User: What is the target?

Model: It is a Ni,Fe-hydrogenase maturation factor from a candidate bacterial phylum, possibly just one domain of the protein.

User: Here is its sequence: MTSNGLLPDLTSGIVIIGIGNLLLKDEGVGVHIIRELEKTTLPEDVSLIDAGTATLDALQMLGNVEKLIVIDAVKGGGKPGTVYKFKPEDIISGDVASISLHQLGFMEALSIVERTGKSFKDITIIGVEPKEIVSGMELSPEIARKIPEIIKLIKKTIREK

And the starting 63-residue minibinder: MIELTEEQKAVVREAARRYPGDLLAMVLYVYAKAQAADLPEEEAEEYIKSAILLYKEIMKANQ

Here is the predicted structure of the unmutated complex.
Amino acid sequence: MTSNGLLPDLTSGIVIIGIGNLLLKDEGVGVHIIRELEKTTLPEDVSLIDAGTATLDALQMLGNVEKLIVIDAVKGGGKPGTVYKFKPEDIISGDVASISLHQLGFMEALSIVERTGKSFKDITIIGVEPKEIVSGMELSPEIARKIPEIIKLIKKTIREK
Amino acid sequence: MIELTEEQKAVVREAARRYPGDLLAMVLYVYAKAQAADLPEEEAEEYIKSAILLYKEIMKANQ
């Protein structure tokens, strides 16, 4: 039973959240992609969030979300610039050797927020294999060249049911 | 993978008691312990990987 009587638009939105440290080159790819998406035309029901390194805070601020697309650097064992698309539950079911603390931190933030009664019905992670995670504000050329492909994938993912 | 300390093994056994059949909950429990211990990132990752293997052995033994 919903105590507040509000089911305010379970169809209200698609949220795209960029995660990462802008000061550590390719670790900031999620934020860079949010900035690039801001320059494009998106459906009115799409919201962009630059979470930076404050993932828990960003998730706690979300309201009723039908689809959450998370963009982040993901070390999945591919070549730099490899693009991954997966669900949060795939983080654990894959090869144990590929588990990263960064992905687990996201899963922890999700778990915390869901225990407060929030529900994210459809979560997709779009990950980009980093080349360099060192001090610097610019993406490696290899990662920067992938941005148009990643944006196309994000826009496709927006429309997936 | 690392050899878990006796304290780390105790953490995994407790997680197995709390979260039988729930690998994700176990992993997040251990992750929280690694964070509280302020382990370096690589050490925390190896701890979690070894914890998954031990948890699976505990679950297999309980079948």
């Amino acid at each position: 039973m919903t105590s507040n009587g509000l089911l305010p638009d379970l169809t209200s939105g698609i949220v795209i959240i960029g995660i990462g440290n802008l000061l550590l080159k390719d670790e900031g790819v999620g934020v860079h992609i949010i900035r690039e998406l801001e320059k494009t035309t998106l459906p009115e029901d799409v919201s962009l969030i630059d979470a930076g390194t404050a993932t828990l805070d960003a998730l706690q601020m979300l309201g009723n979300v039908e689809k959450l697309i998370v963009i982040d650097a993901v070390k999945g064992g591919g070549k730099p610039g490899t693009v991954y698309k997966f669900k949060p539950e795939d983080i654990i079911s894959g090869d144990v050797a590929s588990i990263s603390l960064h992905q687990l931190g996201f899963m922890e933030a999700l778990s915390i927020v869901e225990r407060t009664g929030k529900s994210f019905k459809d979560i997709t992670i779009i990950g980009v294999e980093p080349k360099e995670i060192v001090s610097g504000m610019e993406l490696s050329p290899e990662i920067a060249r992938k941005i148009p492909e990643i944006i196309k994938l994000i826009k496709k993912t927006i429309r997936e049911k | 993978m690392i050899e878990l300390t006796e304290e780390q093994k105790a953490v995994v056994r407790e997680a197995a008691r709390r979260y039988p059949g729930d690998l994700l909950a176990m992993v997040l429990y251990v992750y929280a312990k690694a964070q509280a211990a302020d382990l370096p990132e690589e050490e925390a990752e190896e701890y979690i990987k070894s914890a998954i293997l031990l948890y699976k052995e505990i679950m297999k033994a309980n079948q």

Where is the site?

Model: It spans helices and loops from target Ile92 to Glu114. All structures and binding changes here are computed predictions, not measurements.

User: What's the likely effect of Leu28→Val + Tyr31→His in the binder's second helix, plus Ala44→Phe in its third?

Model: The starting design has no reliable placement on the target, so the old contacts are unknown. Likely a loss in binding. The variant is also unplaced, leaving the cause unclear.

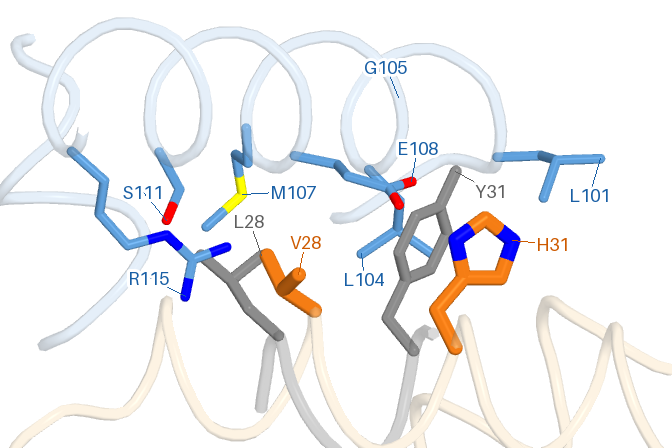
Leu28→Val + Tyr31→His near target Leu101, Leu104, Met107 and Glu108, with old side chains gray, new ones orange and target residues blue. In every panel, a dashed line is a polar contact in that particular model; the text follows the consensus of the predictions, so the two can differ.

User: Would Ile2→Lys + Glu41→Thr, in the opening loop and third helix, make the binder better?

Model: Neither old residue has known contacts. Probably not; it looks unchanged, and the placement is still uncertain.

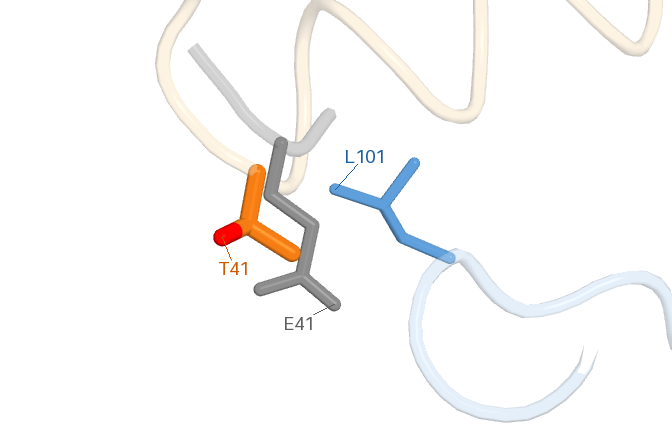
Glu41→Thr near target Leu101.

User: Val27→Leu + Tyr31→Pro + Lys49→Ile: keep or toss, binding-wise?

Model: These lie in the second and third helices, again without known contacts. Toss; predicted binding worsens. Proline may disrupt the second helix, but the edits cannot be separated and no dependable pose emerges.

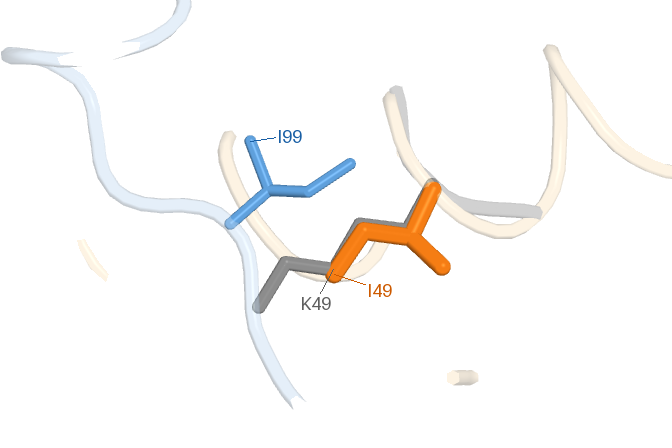
Lys49→Ile near target Ile99, with the old binder laid onto the new pose.

User: Is Ile52→Gln, in the third helix, deleterious to binding of the target?

Model: Ile52 has no established partner. Yes, it is predicted to be deleterious. Losing a hydrophobic side chain may matter, though no trustworthy pose shows why.

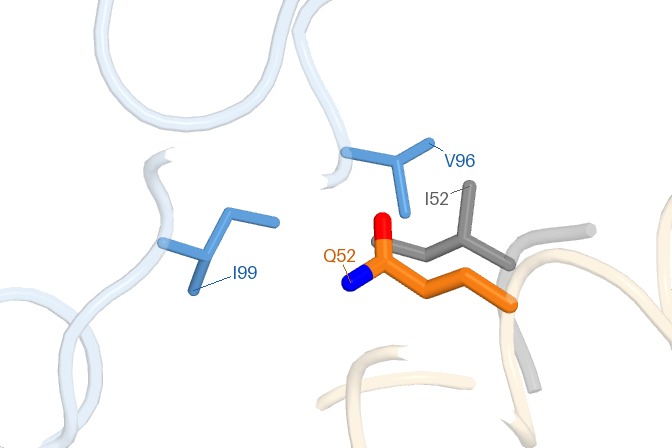
Ile52→Gln near target Val96 and Ile99.

User: What's the likely effect of Leu24→Lys + Gln35→Met?

Model: Both are in the second helix, with their contacts unknown. Likely a gain in binding, and this becomes the current lead. A credible pose appears, with Lys24 against target Ile92 and Met107, and Met35 against target Leu101. Methionine plausibly suits that leucine better than polar glutamine, while lysine's long stem can cover hydrophobic surface. Either edit could be responsible.

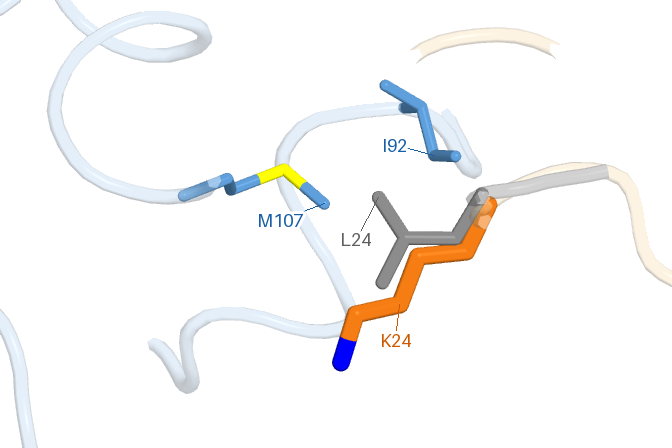
Leu24→Lys beside target Ile92 and Met107.

User: Pro40, in the loop before the third helix, makes no lasting target contact. Would Pro40→Ser make the binder better?

Model: Probably, yes, and Ser40 joins the current lead. It also stays off the target, so contacts don't explain the gain. Serine may help cap the start of the helix.

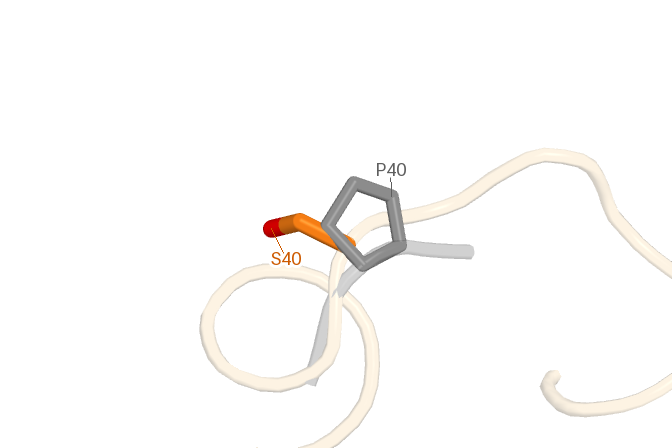
Pro40→Ser, with no target residue close enough to draw.

User: Binder Leu28 rests against target Met107 and Glu108, and binder Glu41 against target Leu101. Leu28→Ala + Glu41→Asp: keep or toss?

Model: Toss; binding is expected to worsen. Asp41 still reaches Leu101, but Ala28 loses Met107 and only grazes Glu108. Alanine is probably too short to fill this space, although Asp41 may share the blame.

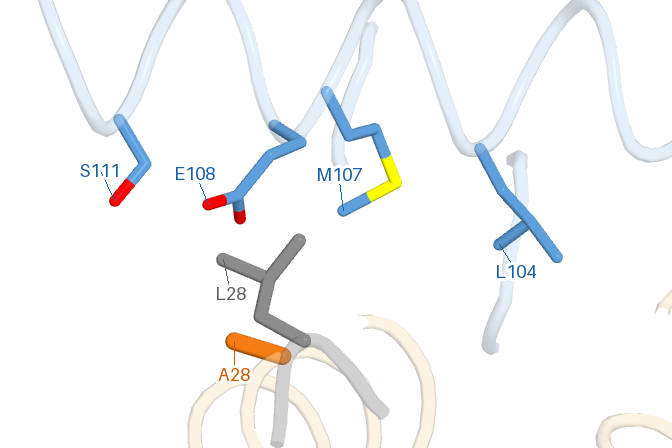
Leu28→Ala near target Leu104, Met107 and Glu108.

User: Is Met1→Ile + Leu23→Phe + Leu53→Gln deleterious?

Model: Met1, at the binder's tip, touches target Val96 and Ala97. Leu23, in the second helix, meets Ile92, and Leu53, in the third, meets Val96. Yes, deleterious in the prediction. Phe23 keeps Ile92, but Ile1 merely brushes Val96 and Gln53 loses it. Thinner hydrophobic cover over Val96 is a plausible cause.

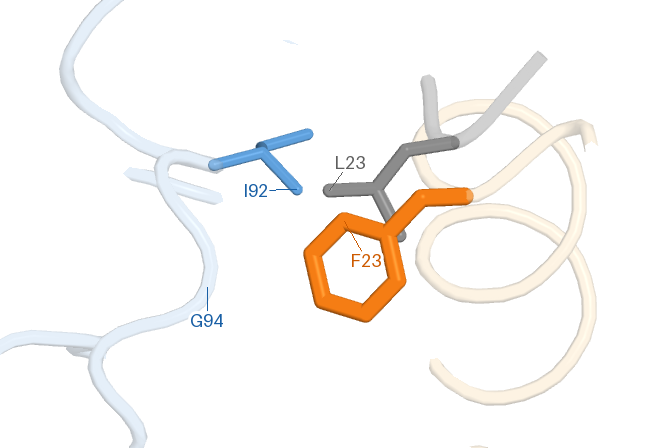
Leu23→Phe near target Ile92 and Gly94.

User: What's the likely effect of Val27→Ile + Leu28→Glu + Glu45→Ser?

Model: Val27 touches target Ile92, and Leu28 touches Met107 and Glu108. Glu45, in the third helix, lies against Ser100 and hydrogen-bonds to the backbone of Leu101. Likely a large loss in binding, and the pose is no longer reliable. Glu28 could repel target Glu108, and Ser45 may be too short for the hydrogen bond, but neither effect is isolated.

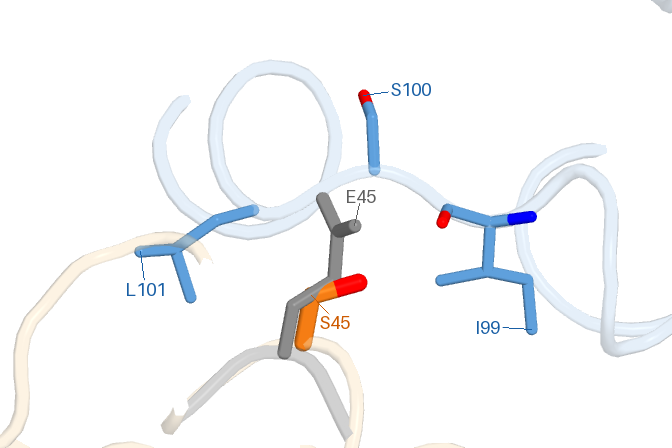
Glu45→Ser near target Ile99, Ser100 and Leu101, with the variant laid onto the earlier design's pose.

User: Ile48, in the third helix, sits against target Leu104. Would Ile48→Val make the binder better?

Model: Probably not; it looks unchanged, so the current lead retains Ile48. Valine still touches Leu104, suggesting that the extra carbon is dispensable.

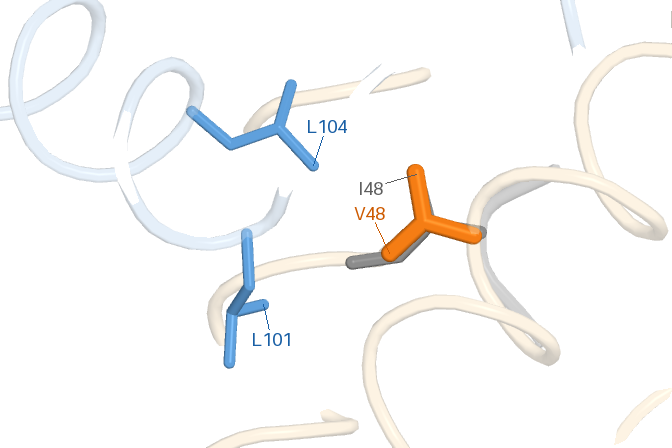
Ile48→Val beside target Leu101 and Leu104.

User: Binder Leu53 contacts target Val96. Leu53→Lys: keep or toss?

Model: Toss; predicted binding worsens sharply. Lys53 has no steady hold on the target. In this setting, a flexible, charged side chain seems a poor substitute for leucine against valine.

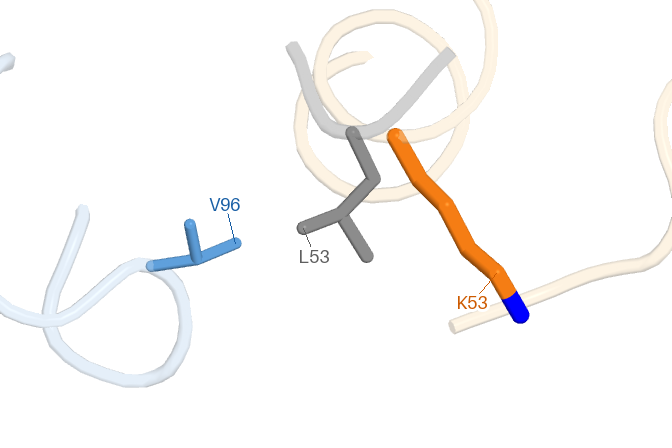
Leu53→Lys near target Val96.

User: Arg13, in the first helix, and Ala36, in the second, have no persistent target contacts. Is Arg13→Glu + Ala36→Gly deleterious?

Model: No; it is predicted to be advantageous, and both edits enter the current lead. Neither new residue engages the target, so any benefit is presumably indirect, perhaps through the binder's charge or shape.

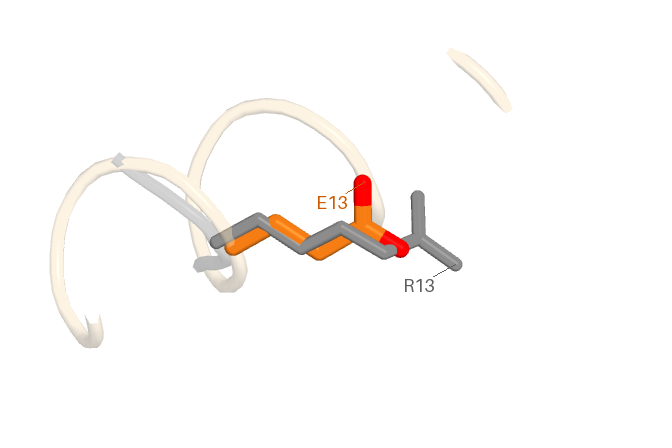
Arg13→Glu, with no target residue within drawing range.

User: Leu53 still meets target Val96, while nearby binder Tyr55 has no steady partner on the target. What's the likely effect of Leu53→Lys + Tyr55→Leu?

Model: Likely no real change, so the current lead stands. Lys53 only skims Val96, and Leu55 stays off the target. Elsewhere, binder Lys24 gains a salt bridge to Glu114, Ile52 meets Ile99, and Lys56 hydrogen-bonds to the backbone of Ile92. Binder Ala44, Glu45 and Lys49 lose their packing with Leu101, Ser100 and Ile99, respectively. These gains and losses may cancel.

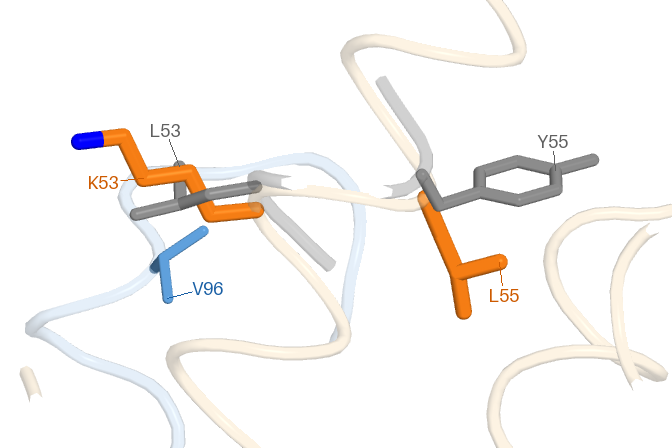
Leu53→Lys + Tyr55→Leu, with target Val96.

User: Would Leu53→Lys + Asn62→Asp make the binder better?

Model: Leu53 has its Val96 contact, while Asn62, in the binder's tail, has no regular target contact. Probably not; it looks far worse. Neither new residue holds the target. Binder Lys24 picks up Ile92 and Val27 trades Met107 for Leu104, which apparently fails to make up for losing Val96.

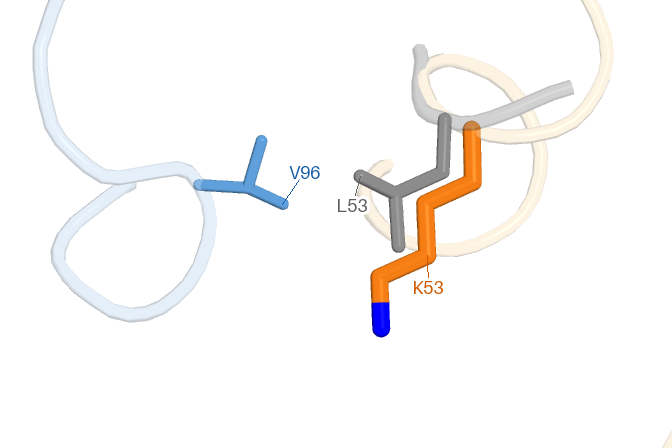
Leu53→Lys and target Val96.

User: Leu53→Lys alone on the current lead, where the leucine touches target Val96: keep or toss?

Model: Toss; modelled binding worsens. Lys53 loses Val96, and binder Val27 loses Met107. Comparing the variants on this lead suggests that Leu55 offsets the lysine's cost while Asp62 deepens it, though neither touches the target steadily.

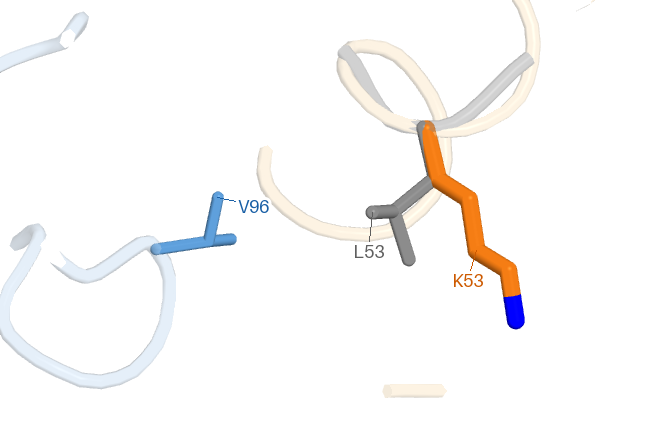
Leu53→Lys shown with target Val96.

User: Met26, in the second helix, makes no sustained target contact. Is Met26→Gln deleterious?

Model: No, it is predicted to be neutral, and Met26 stays. Gln26 also remains off the target. Binder Lys56 gains hydrogen bonds to the backbone of Ile92 and Gly94, while Lys24 and Val27 lose Met107, possibly an even exchange.

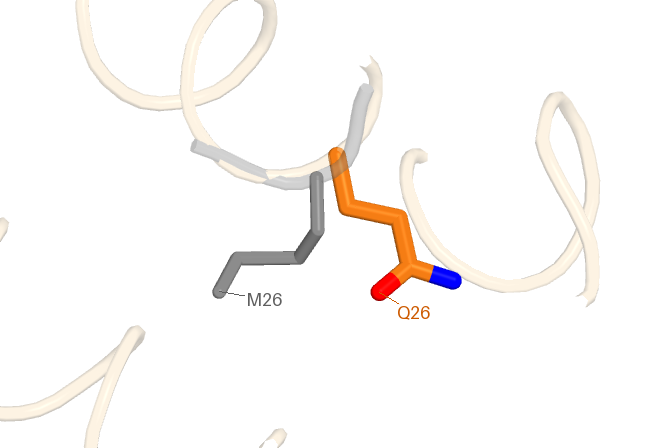
Met26→Gln, with no target residue near enough to show.

User: What's the likely effect of Ile48→Val + Leu53→Lys + Tyr55→Leu?

Model: Ile48 touches target Leu104, Leu53 touches Val96, and Tyr55 has no steady contact. Likely a gain in binding, making this the current lead. Val48 reaches both Leu101 and Leu104, Lys53 grazes Val96, and Leu55 remains off the target. The Lys24 salt bridge, the Ile52 contact and the Lys56 bond to Ile92 return. Binder Glu41 and Ala44 lose Leu101, and Lys49 loses Ile99.

Only Val48 separates this from the neutral Leu53→Lys + Tyr55→Leu variant. It made no difference alone on an earlier lead, so its smaller size may help only once the interface has shifted.

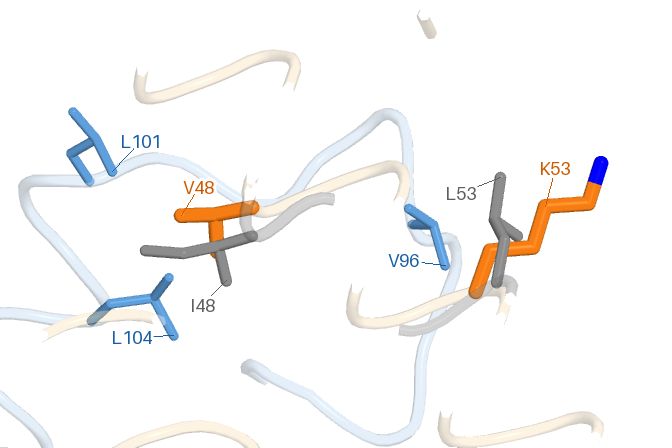
Ile48→Val + Leu53→Lys near target Val96, Leu101 and Leu104.

User: Which design is best overall?

Model: That last variant, which has a confidently modelled interface and is predicted to bind far better than the start. It carries Arg13→Glu + Leu24→Lys + Gln35→Met + Ala36→Gly + Pro40→Ser + Ile48→Val + Leu53→Lys + Tyr55→Leu.

Its sequence is: MIELTEEQKAVVEEAARRYPGDLKAMVLYVYAKAMGADLSEEEAEEYVKSAIKLLKEIMKANQ

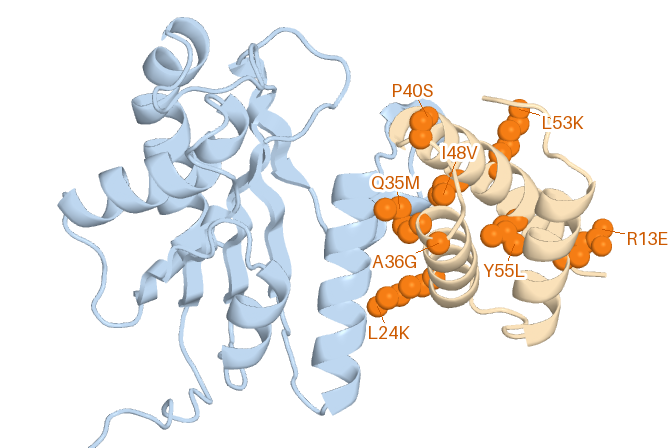
The final complex, with the target pale blue, the binder pale orange and side chains that differ from the start as orange spheres.

User: What does this target want from a binder?

Model: The predictions favor a hydrophobic face built from the binder's second and third helices. Leu23 and Val27 cover target Ile92, while Val27 and Leu28 cover Met107. Aromatic Tyr31 spans target Leu101, Leu104, Gly105 and Glu108, with Met35 and compact Val48 adding cover for Leu101. Ile52 meets target Ile99, and Met1 meets Val96.

Long, charged side chains complete the interface. Binder Lys24 pairs with target Glu114, Glu45 hydrogen-bonds to the backbone of Leu101, Lys49 to that of Ala97, and Lys56 to those of Ile92 and Gly94.

The predictions argue against glutamine at binder position 52 and against lysine at 53 without Leu55. More tentatively, since these edits came in groups, they disfavor a small or acidic residue at 28, histidine or proline at 31, and a short side chain at 45.